# Reading an antibody interface with a DUF4160 protein, substitution by substitution

The target is a DUF4160 domain-containing protein from Rhodobacterales.

Target sequence (residues written without a prefix): MPVLVRLQYCVIAMYSNDHNPPHFHILGFDGREAEMRLANLEVAKGNVDRRAIKEAVAWAEPRLDKLKETWNDLQS

Starting antibody Fv (heavy chain H: and light chain L:, each numbered sequentially): VH: QVQLVQSGAEVKKPGSSVKVSCKASGDSFSTYLYSWVRQAPGQGLEWMGGIILKRGEINYAPKFQDTVTITADKSTNTVYMEMRSLRSEDTAVYYCASNGQDEGSRSALGPWGQGTLVTVSS VL: QSALTQPASVSGSPGQSITISCTGTSSNIGDSDSVSWYQQHPGKAPKLMIFDVSDRPSGVSNRFSGSKSGNTASLTISGLQVEDEADYYCSSLSIDVQGFVFGGGTKLTVL

Predicted complex (target, then binder):
């Protein structure tokens, strides 16, 4: 399970052999899940609590280049 | 729609353990959150913990972390809550609930099981 | 004590509207879009009435509505009926437990 980080409202994960375009998964503690695009840090699929979205964006924004590298590594 | 059926009432002595079952019917057992919620006589609802099978994720409220174990058996679509070292103040109705009532309400608890009364007395 | 504060009781007469409050903090109510409300009749399991602050599940009467302002969520029941007499609980996702917390509950009496 390629968990990248455990935050207050969610877990952030990125998977090998996942569909394009590049994204990570936001796993809410209530069992909901969302996919967030790396290109624009917007939700492309699913739904989670607003607090989880805000937290995920804040975490991902300064790490975006590293996340894109991680995506490329996981799909190779 | 998920339906939840719980095991029957139990009478226990202080210091013993109880294991309550919650059998889910319907589809997607591994996908949903299954929570345990207790309610002491005349008191409010108290979330104890929950499990999401497909993630292998179990979370407990801090109050219950040392005395409660939540497990699941995928072959029987059953979730269990075991409470150890029972005290008289653990007398309560214990509910299971999922977030599988419908796709739109996955942020909340429903449906609920019928509840299991556990009485702890000497 | 509950992380979410509700009045212990509220009463109303048939046909009136009543509101039950649920007050928390910015972290569990103010910033949340996942507040829910449950109705519980004596001897019965709770029933989901409102989710995501203001949405109703299928089969729940539109007499039940939810809202939020600041750190207070509210359940409003319009056209009050005798069968609405029950206990009502609010709930939200809590970082303290990485799960749900409930308010202390409100007994609604219909006179």

All structures and binding effects described here come from computation, and none has been measured.

## 1. What does H:R55Y + H:E103D do to the starting design?

Prediction: The candidate is expected to bind more tightly. It becomes the reference, the best design so far and the basis for the next candidate.

In CDR-H2, H:R55 forms a salt bridge with target E33 and hydrogen bonds to the backbone of G28, G31 and R32. Tyrosine gives these up but still lies against L27, reaches A13 and Y15, and hydrogen bonds to Y15 and E33. An aromatic ring with a polar tip plausibly suits this partly hydrophobic patch. Position H:103 in CDR-H3 makes no lasting contact before or after, so tyrosine is the likelier cause, though this pairing cannot establish that.

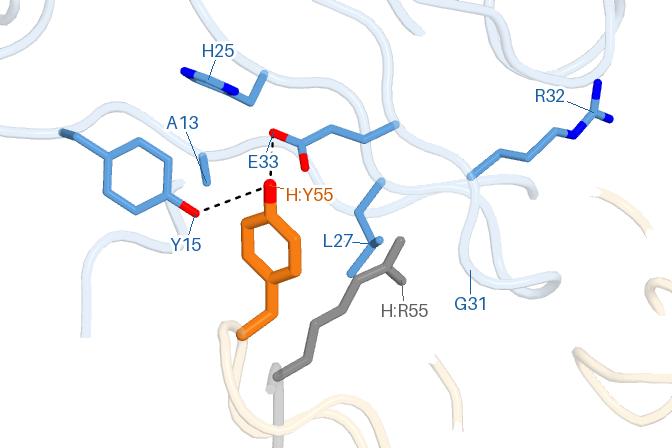
H:R55Y, with the old side chain in gray, the new one in orange, and target residues including Y15, L27 and E33 in blue. Here and below, any dashes link polar atoms that lie close in one sampled model; a bond that most other predictions lack is treated as absent in the text.

## 2. How does L:I95P affect binding?

Prediction: Binding is computed to be tighter, and the proline is carried into the new reference.

This CDR-L3 position rests against target Q8 and Y9 with either side chain. Nearby, L:Q98 gains a hydrogen bond to the L7 backbone, while H:K54 picks up contact with Y15. Proline restricts backbone motion, so it may hold the loop in a shape that fits.

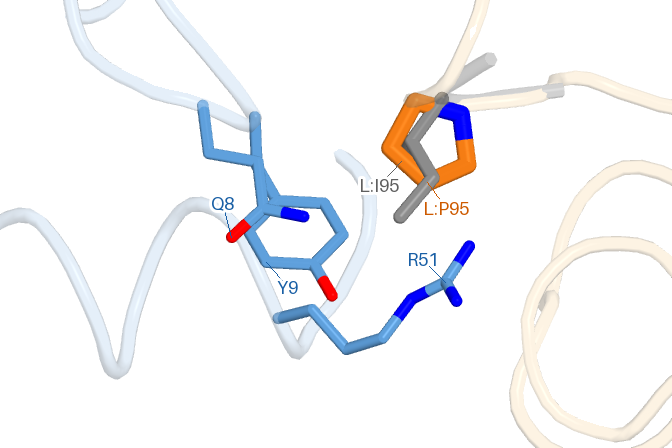
L:I95P beside target Q8, Y9 and R51.

## 3. What follows from H:R106S + L:F100V?

Prediction: This pair is predicted to bind far more weakly and is dropped.

In CDR-H3, serine still touches target R32, as arginine does. In CDR-L3, valine loses the contact that phenylalanine makes with D30. The missing ring may leave a gap, but both side chains shrink together and either could be responsible.

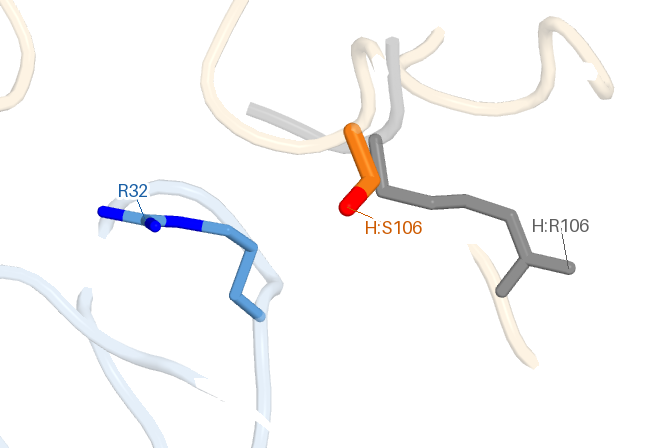
H:R106S next to target R32.

## 4. What is the effect of H:S105N?

Prediction: Modelled binding is about the same, so the reference stands.

Serine at this CDR-H3 position has no persistent partner, and asparagine only grazes target G31 and R32. H:S107 gains a hydrogen bond to D30, while some packing elsewhere is lost, including H:K54 against Y15. These shifts may cancel out or simply matter little.

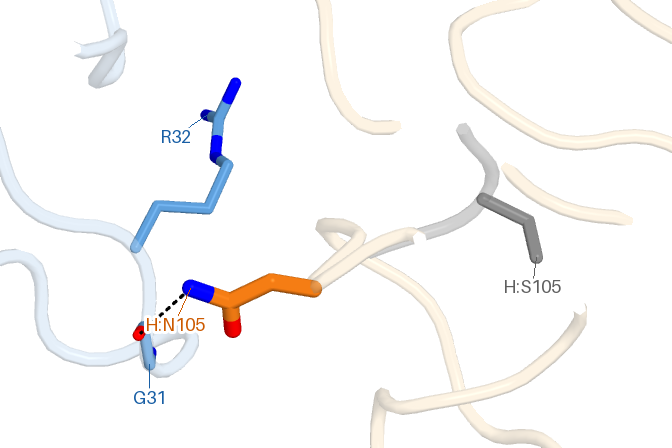
H:S105N near target G31 and R32, with the old binder overlaid on the new pose.

## 5. How does the design respond to H:L33D?

Prediction: It is expected to bind far more weakly, and leucine stays.

H:L33 in CDR-H1 sits against target D30 and G31. With aspartate, the complex cannot be placed reliably, so there are no new contacts to read. A reasonable inference is that a negative charge beside D30 is repelled, and is also costly to pull out of water.

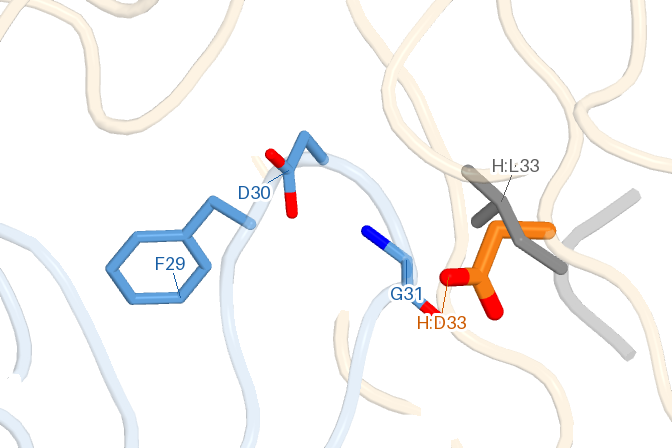
H:L33D with target F29, D30 and G31.

## 6. What happens with the reversal H:Y55R + L:P95I?

Prediction: The candidate is predicted to bind more weakly, so the reference keeps its tyrosine and proline.

Arginine recovers its salt bridge to target E33 and its backbone hydrogen bonds but loses contact with Y15. Isoleucine meets Q8 and Y9, as proline does. Because H:E103D remains in place, the comparison shows that tyrosine and proline together offer a predicted benefit that H:E103D alone does not supply.

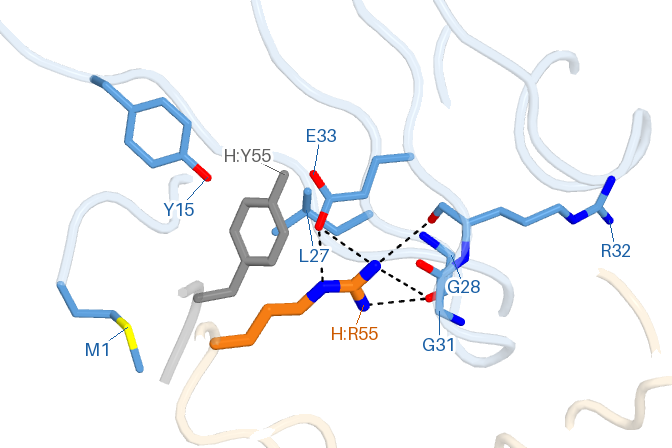
H:Y55R among target Y15, L27, G28, G31, R32 and E33.

## 7. How does H:L33N + H:I52M fare?

Prediction: Weaker binding is expected, and neither substitution is kept.

Asparagine trades leucine's packing against target D30 and G31 for a hydrogen bond to the G31 backbone. Methionine in CDR-H2 retains the L27 contact and adds G31. Meanwhile, H:N99 in CDR-H3 loses its hydrogen bonds to the D30 and G31 backbone. The new contacts may come at the expense of better ones, though the cost cannot be assigned to either substitution.

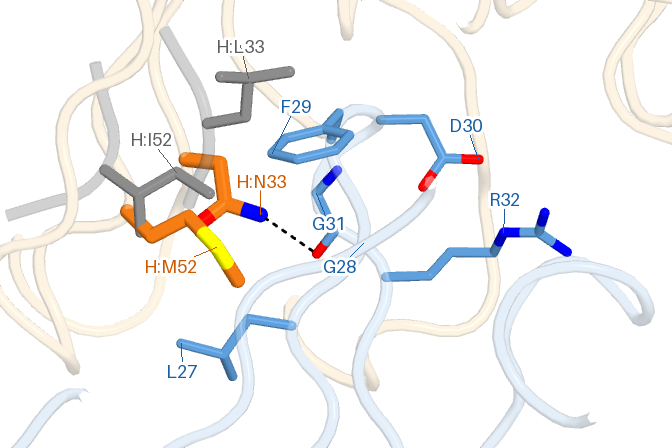
H:L33N + H:I52M along the target stretch from L27 to R32.

## 8. What does H:T31S change?

Prediction: Computed binding is essentially unchanged, and the reference keeps threonine.

This CDR-H1 substitution removes a methyl group. Threonine has no stable contact with the target and serine merely brushes G31, which suggests a position at the rim of the interface.

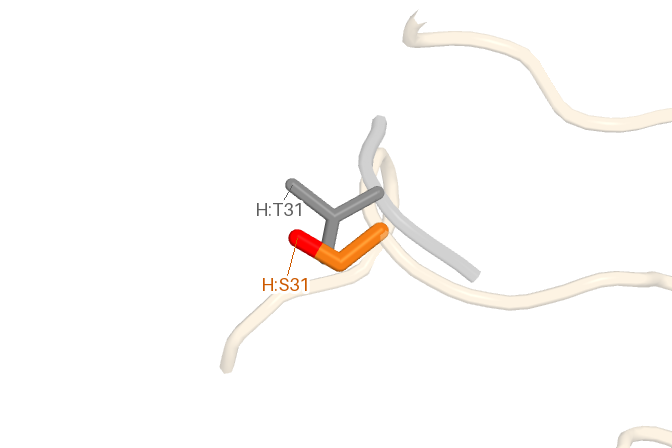
H:T31S, with no target residue near enough to be drawn.

## 9. What about combining H:T31S + H:S105N?

Prediction: The combination is expected to bind about as tightly as the reference and is not adopted.

H:S31 makes no lasting contact, and H:N105 again only skims target G31 and R32. As in candidate 4, H:S107 gains a hydrogen bond to D30 while packing shifts elsewhere. Substitutions that are neutral separately show no sign of cooperating here.

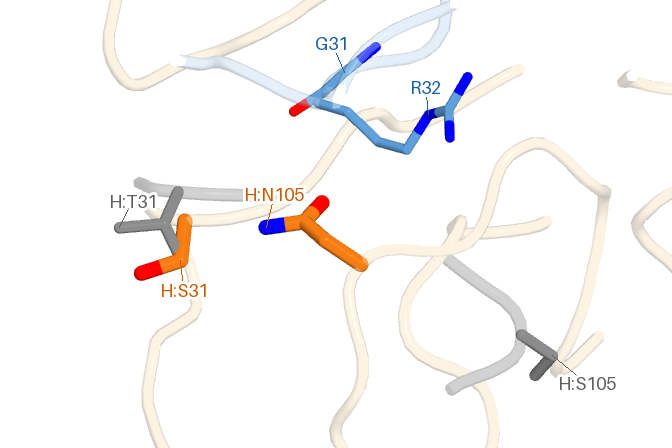
H:T31S + H:S105N with target G31 and R32, the old binder superimposed on the new pose.

## 10. Where does H:K54F + H:Y55F lead?

Prediction: This candidate is modelled to bind more weakly and is set aside.

The phenylalanines preserve the CDR-H2 packing, with H:F54 against target Y15 and H:F55 against Y15, L27 and E33. However, E33 loses its salt bridge to lysine and its hydrogen bond to tyrosine. The patch appears to need polar partners for that carboxylate as well as nonpolar surface, although the individual losses are not separated.

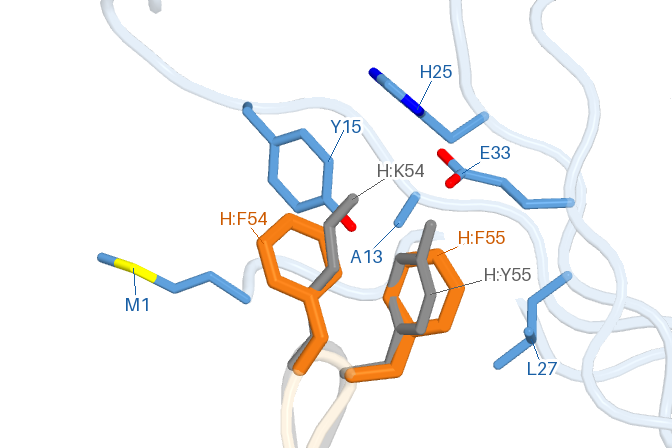
H:K54F + H:Y55F facing target residues including Y15, L27 and E33.

## 11. What does L:Q98I do?

Prediction: Binding is predicted to be far weaker, so glutamine is retained.

From CDR-L3, L:Q98 hydrogen bonds to the backbone of target L7 and Q8 while leaning on F29. Isoleucine keeps the F29 contact, but its side chain cannot form hydrogen bonds. This single substitution suggests that the amide is an important anchor, with lost heavy-chain packing perhaps adding to the cost.

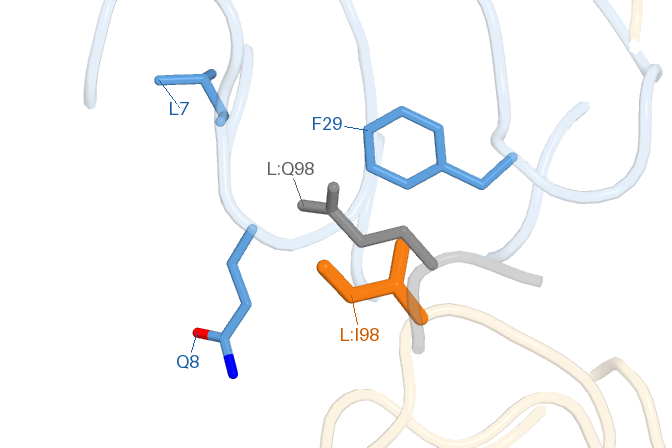
L:Q98I beside target L7, Q8 and F29.

## 12. How does L:S34Y play out?

Prediction: The tyrosine variant is expected to bind more weakly, leaving the reference as it is.

The small L:S34 in CDR-L1 hydrogen bonds to target D30 and R32. Tyrosine keeps the bond to R32 and adds packing against R32 and D49, but the bond to D30 disappears, as does that from H:N99 to G31. The ring probably carries the hydroxyl too far out to do serine's job.

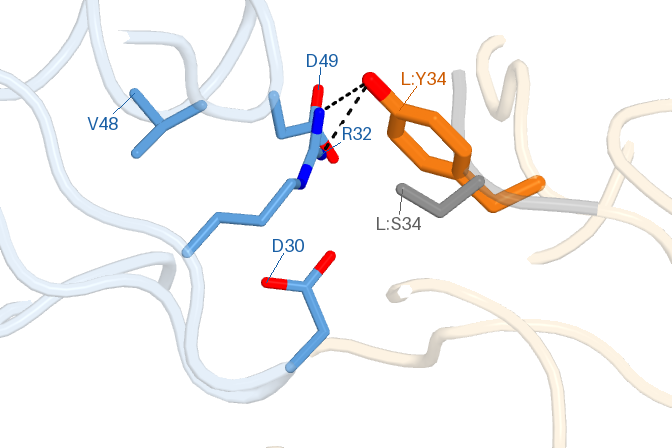
L:S34Y with target D30, R32, V48 and D49.

## 13. What comes of H:S105N + H:A108G?

Prediction: Computed binding stays about level, and the pair is not carried forward.

Unlike serine, H:N105 here hydrogen bonds to the backbone of target E33 and, through its own backbone, to N47. Position H:108, also in CDR-H3, has no regular contact as alanine or glycine. Lost packing against G31, L27 and Y15 may offset the new bonds.

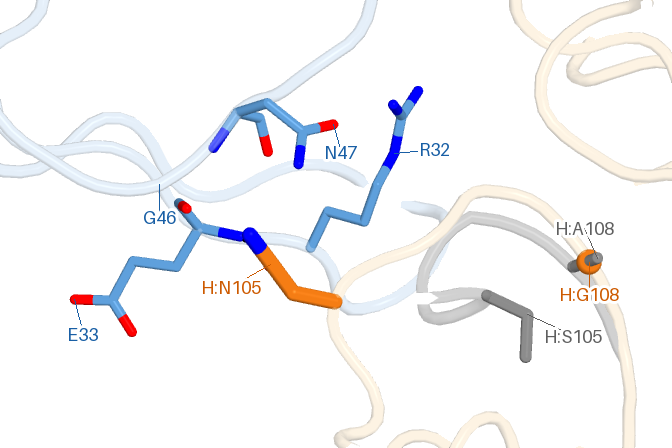
H:S105N + H:A108G with target R32, E33, G46 and N47, the old binder overlaid on the new pose.

## 14. How does H:S107A compare with the reference?

Prediction: The two are expected to bind similarly, and serine stays.

Alanine rests against target R32 just as serine does. The hydroxyl at this CDR-H3 position makes no hydrogen bond to the target in the reference, which may be why it seems dispensable.

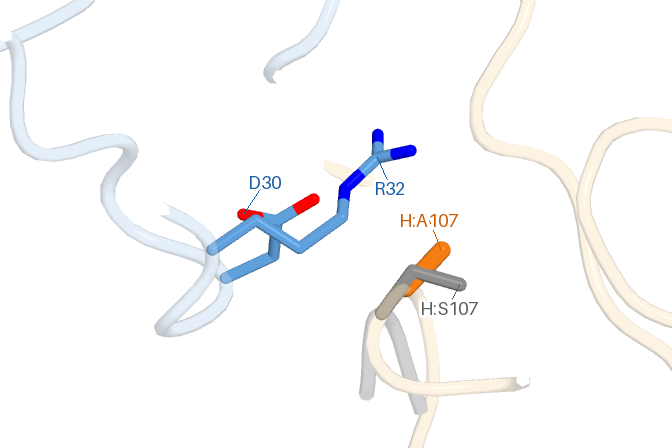
H:S107A near target D30 and R32.

## 15. What results from H:S105N + L:V97T?

Prediction: There is no clear change in modelled binding, so the reference holds.

H:N105 now hydrogen bonds to the target G31 backbone and lies against R32. Position L:97 in CDR-L3 has no consistent contact as valine or threonine. Asparagine's partners vary between candidates without a predicted gain, suggesting that none of these arrangements is strongly preferred.

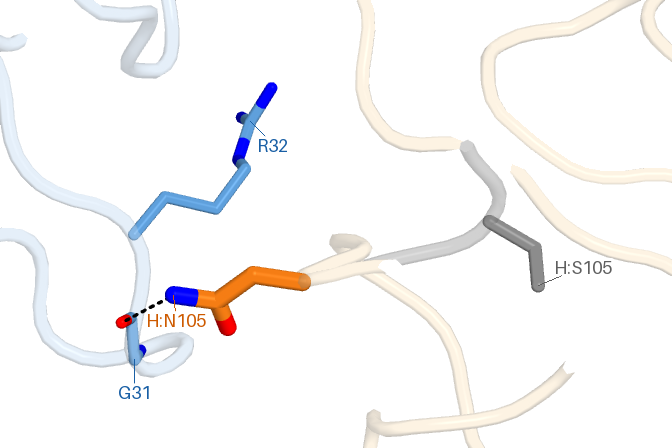
H:S105N beside target G31 and R32, with the old binder superimposed on the new pose.

## 16. What is the effect of L:D33M?

Prediction: The candidate is predicted to bind more weakly, and aspartate is kept.

L:D33 in CDR-L1 sits close to the like charge of target D49, but it also engages R50 through packing, a salt bridge and a hydrogen bond to its backbone. Methionine removes the repulsion, loses the hold on R50 and only grazes D49. The attraction to R50 apparently outweighs the unfavorable neighbor.

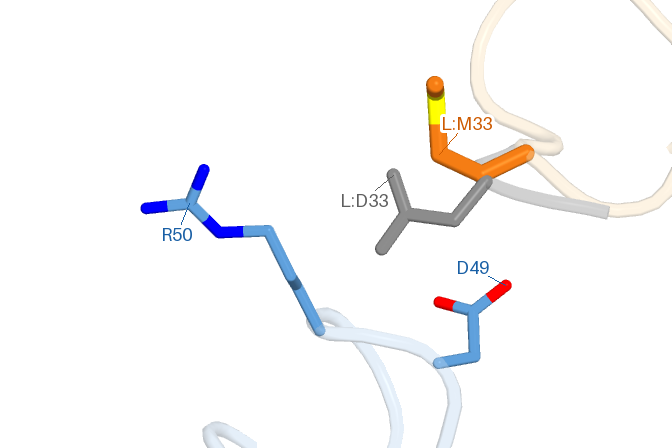
L:D33M next to target D49 and R50.

## The final design and what this target wants

The best design is candidate 2, carrying H:R55Y + H:E103D + L:I95P. It is predicted to bind far more tightly than the start, with moderate confidence in the modelled interface.

Final sequence: VH: QVQLVQSGAEVKKPGSSVKVSCKASGDSFSTYLYSWVRQAPGQGLEWMGGIILKYGEINYAPKFQDTVTITADKSTNTVYMEMRSLRSEDTAVYYCASNGQDDGSRSALGPWGQGTLVTVSS VL: QSALTQPASVSGSPGQSITISCTGTSSNIGDSDSVSWYQQHPGKAPKLMIFDVSDRPSGVSNRFSGSKSGNTASLTISGLQVEDEADYYCSSLSPDVQGFVFGGGTKLTVL

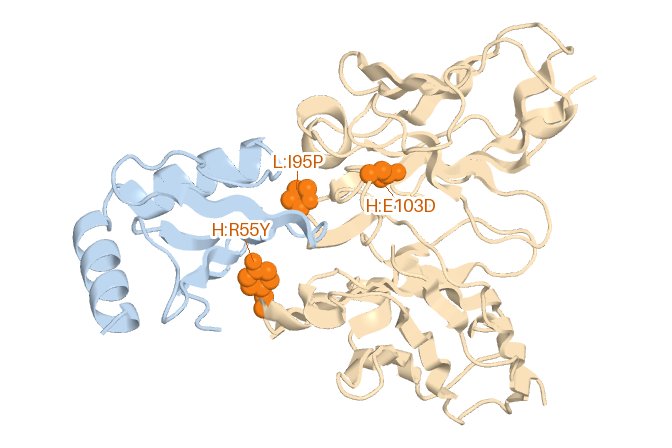
The whole final complex, with the target in pale blue, the binder in pale orange and the side chains that differ from the start as orange spheres.

At the target's Y15, L27 and E33 patch, the predictions favor packing combined with polar partners for E33: tyrosine at H:55, alongside lysine at H:54. Around D30, G31 and R32, they favor a nonpolar leucine at H:33 and a small hydrogen-bonding serine at L:34, with the backbone bonds from H:N99 left intact. Along L7 to Y9, they favor proline at L:95 and the glutamine amide at L:98, while R50 is better served by aspartate than by methionine at L:33.

The largest predicted losses come from an acid at H:33, isoleucine at L:98, and shrinking H:R106 and L:F100 together. The predictions also argue against a bulky ring at L:34 and against paired phenylalanines at H:54 and H:55. The modest substitutions tried at H:31, H:105, H:107, H:108 and L:97 make little difference to computed binding, even when they add hydrogen bonds.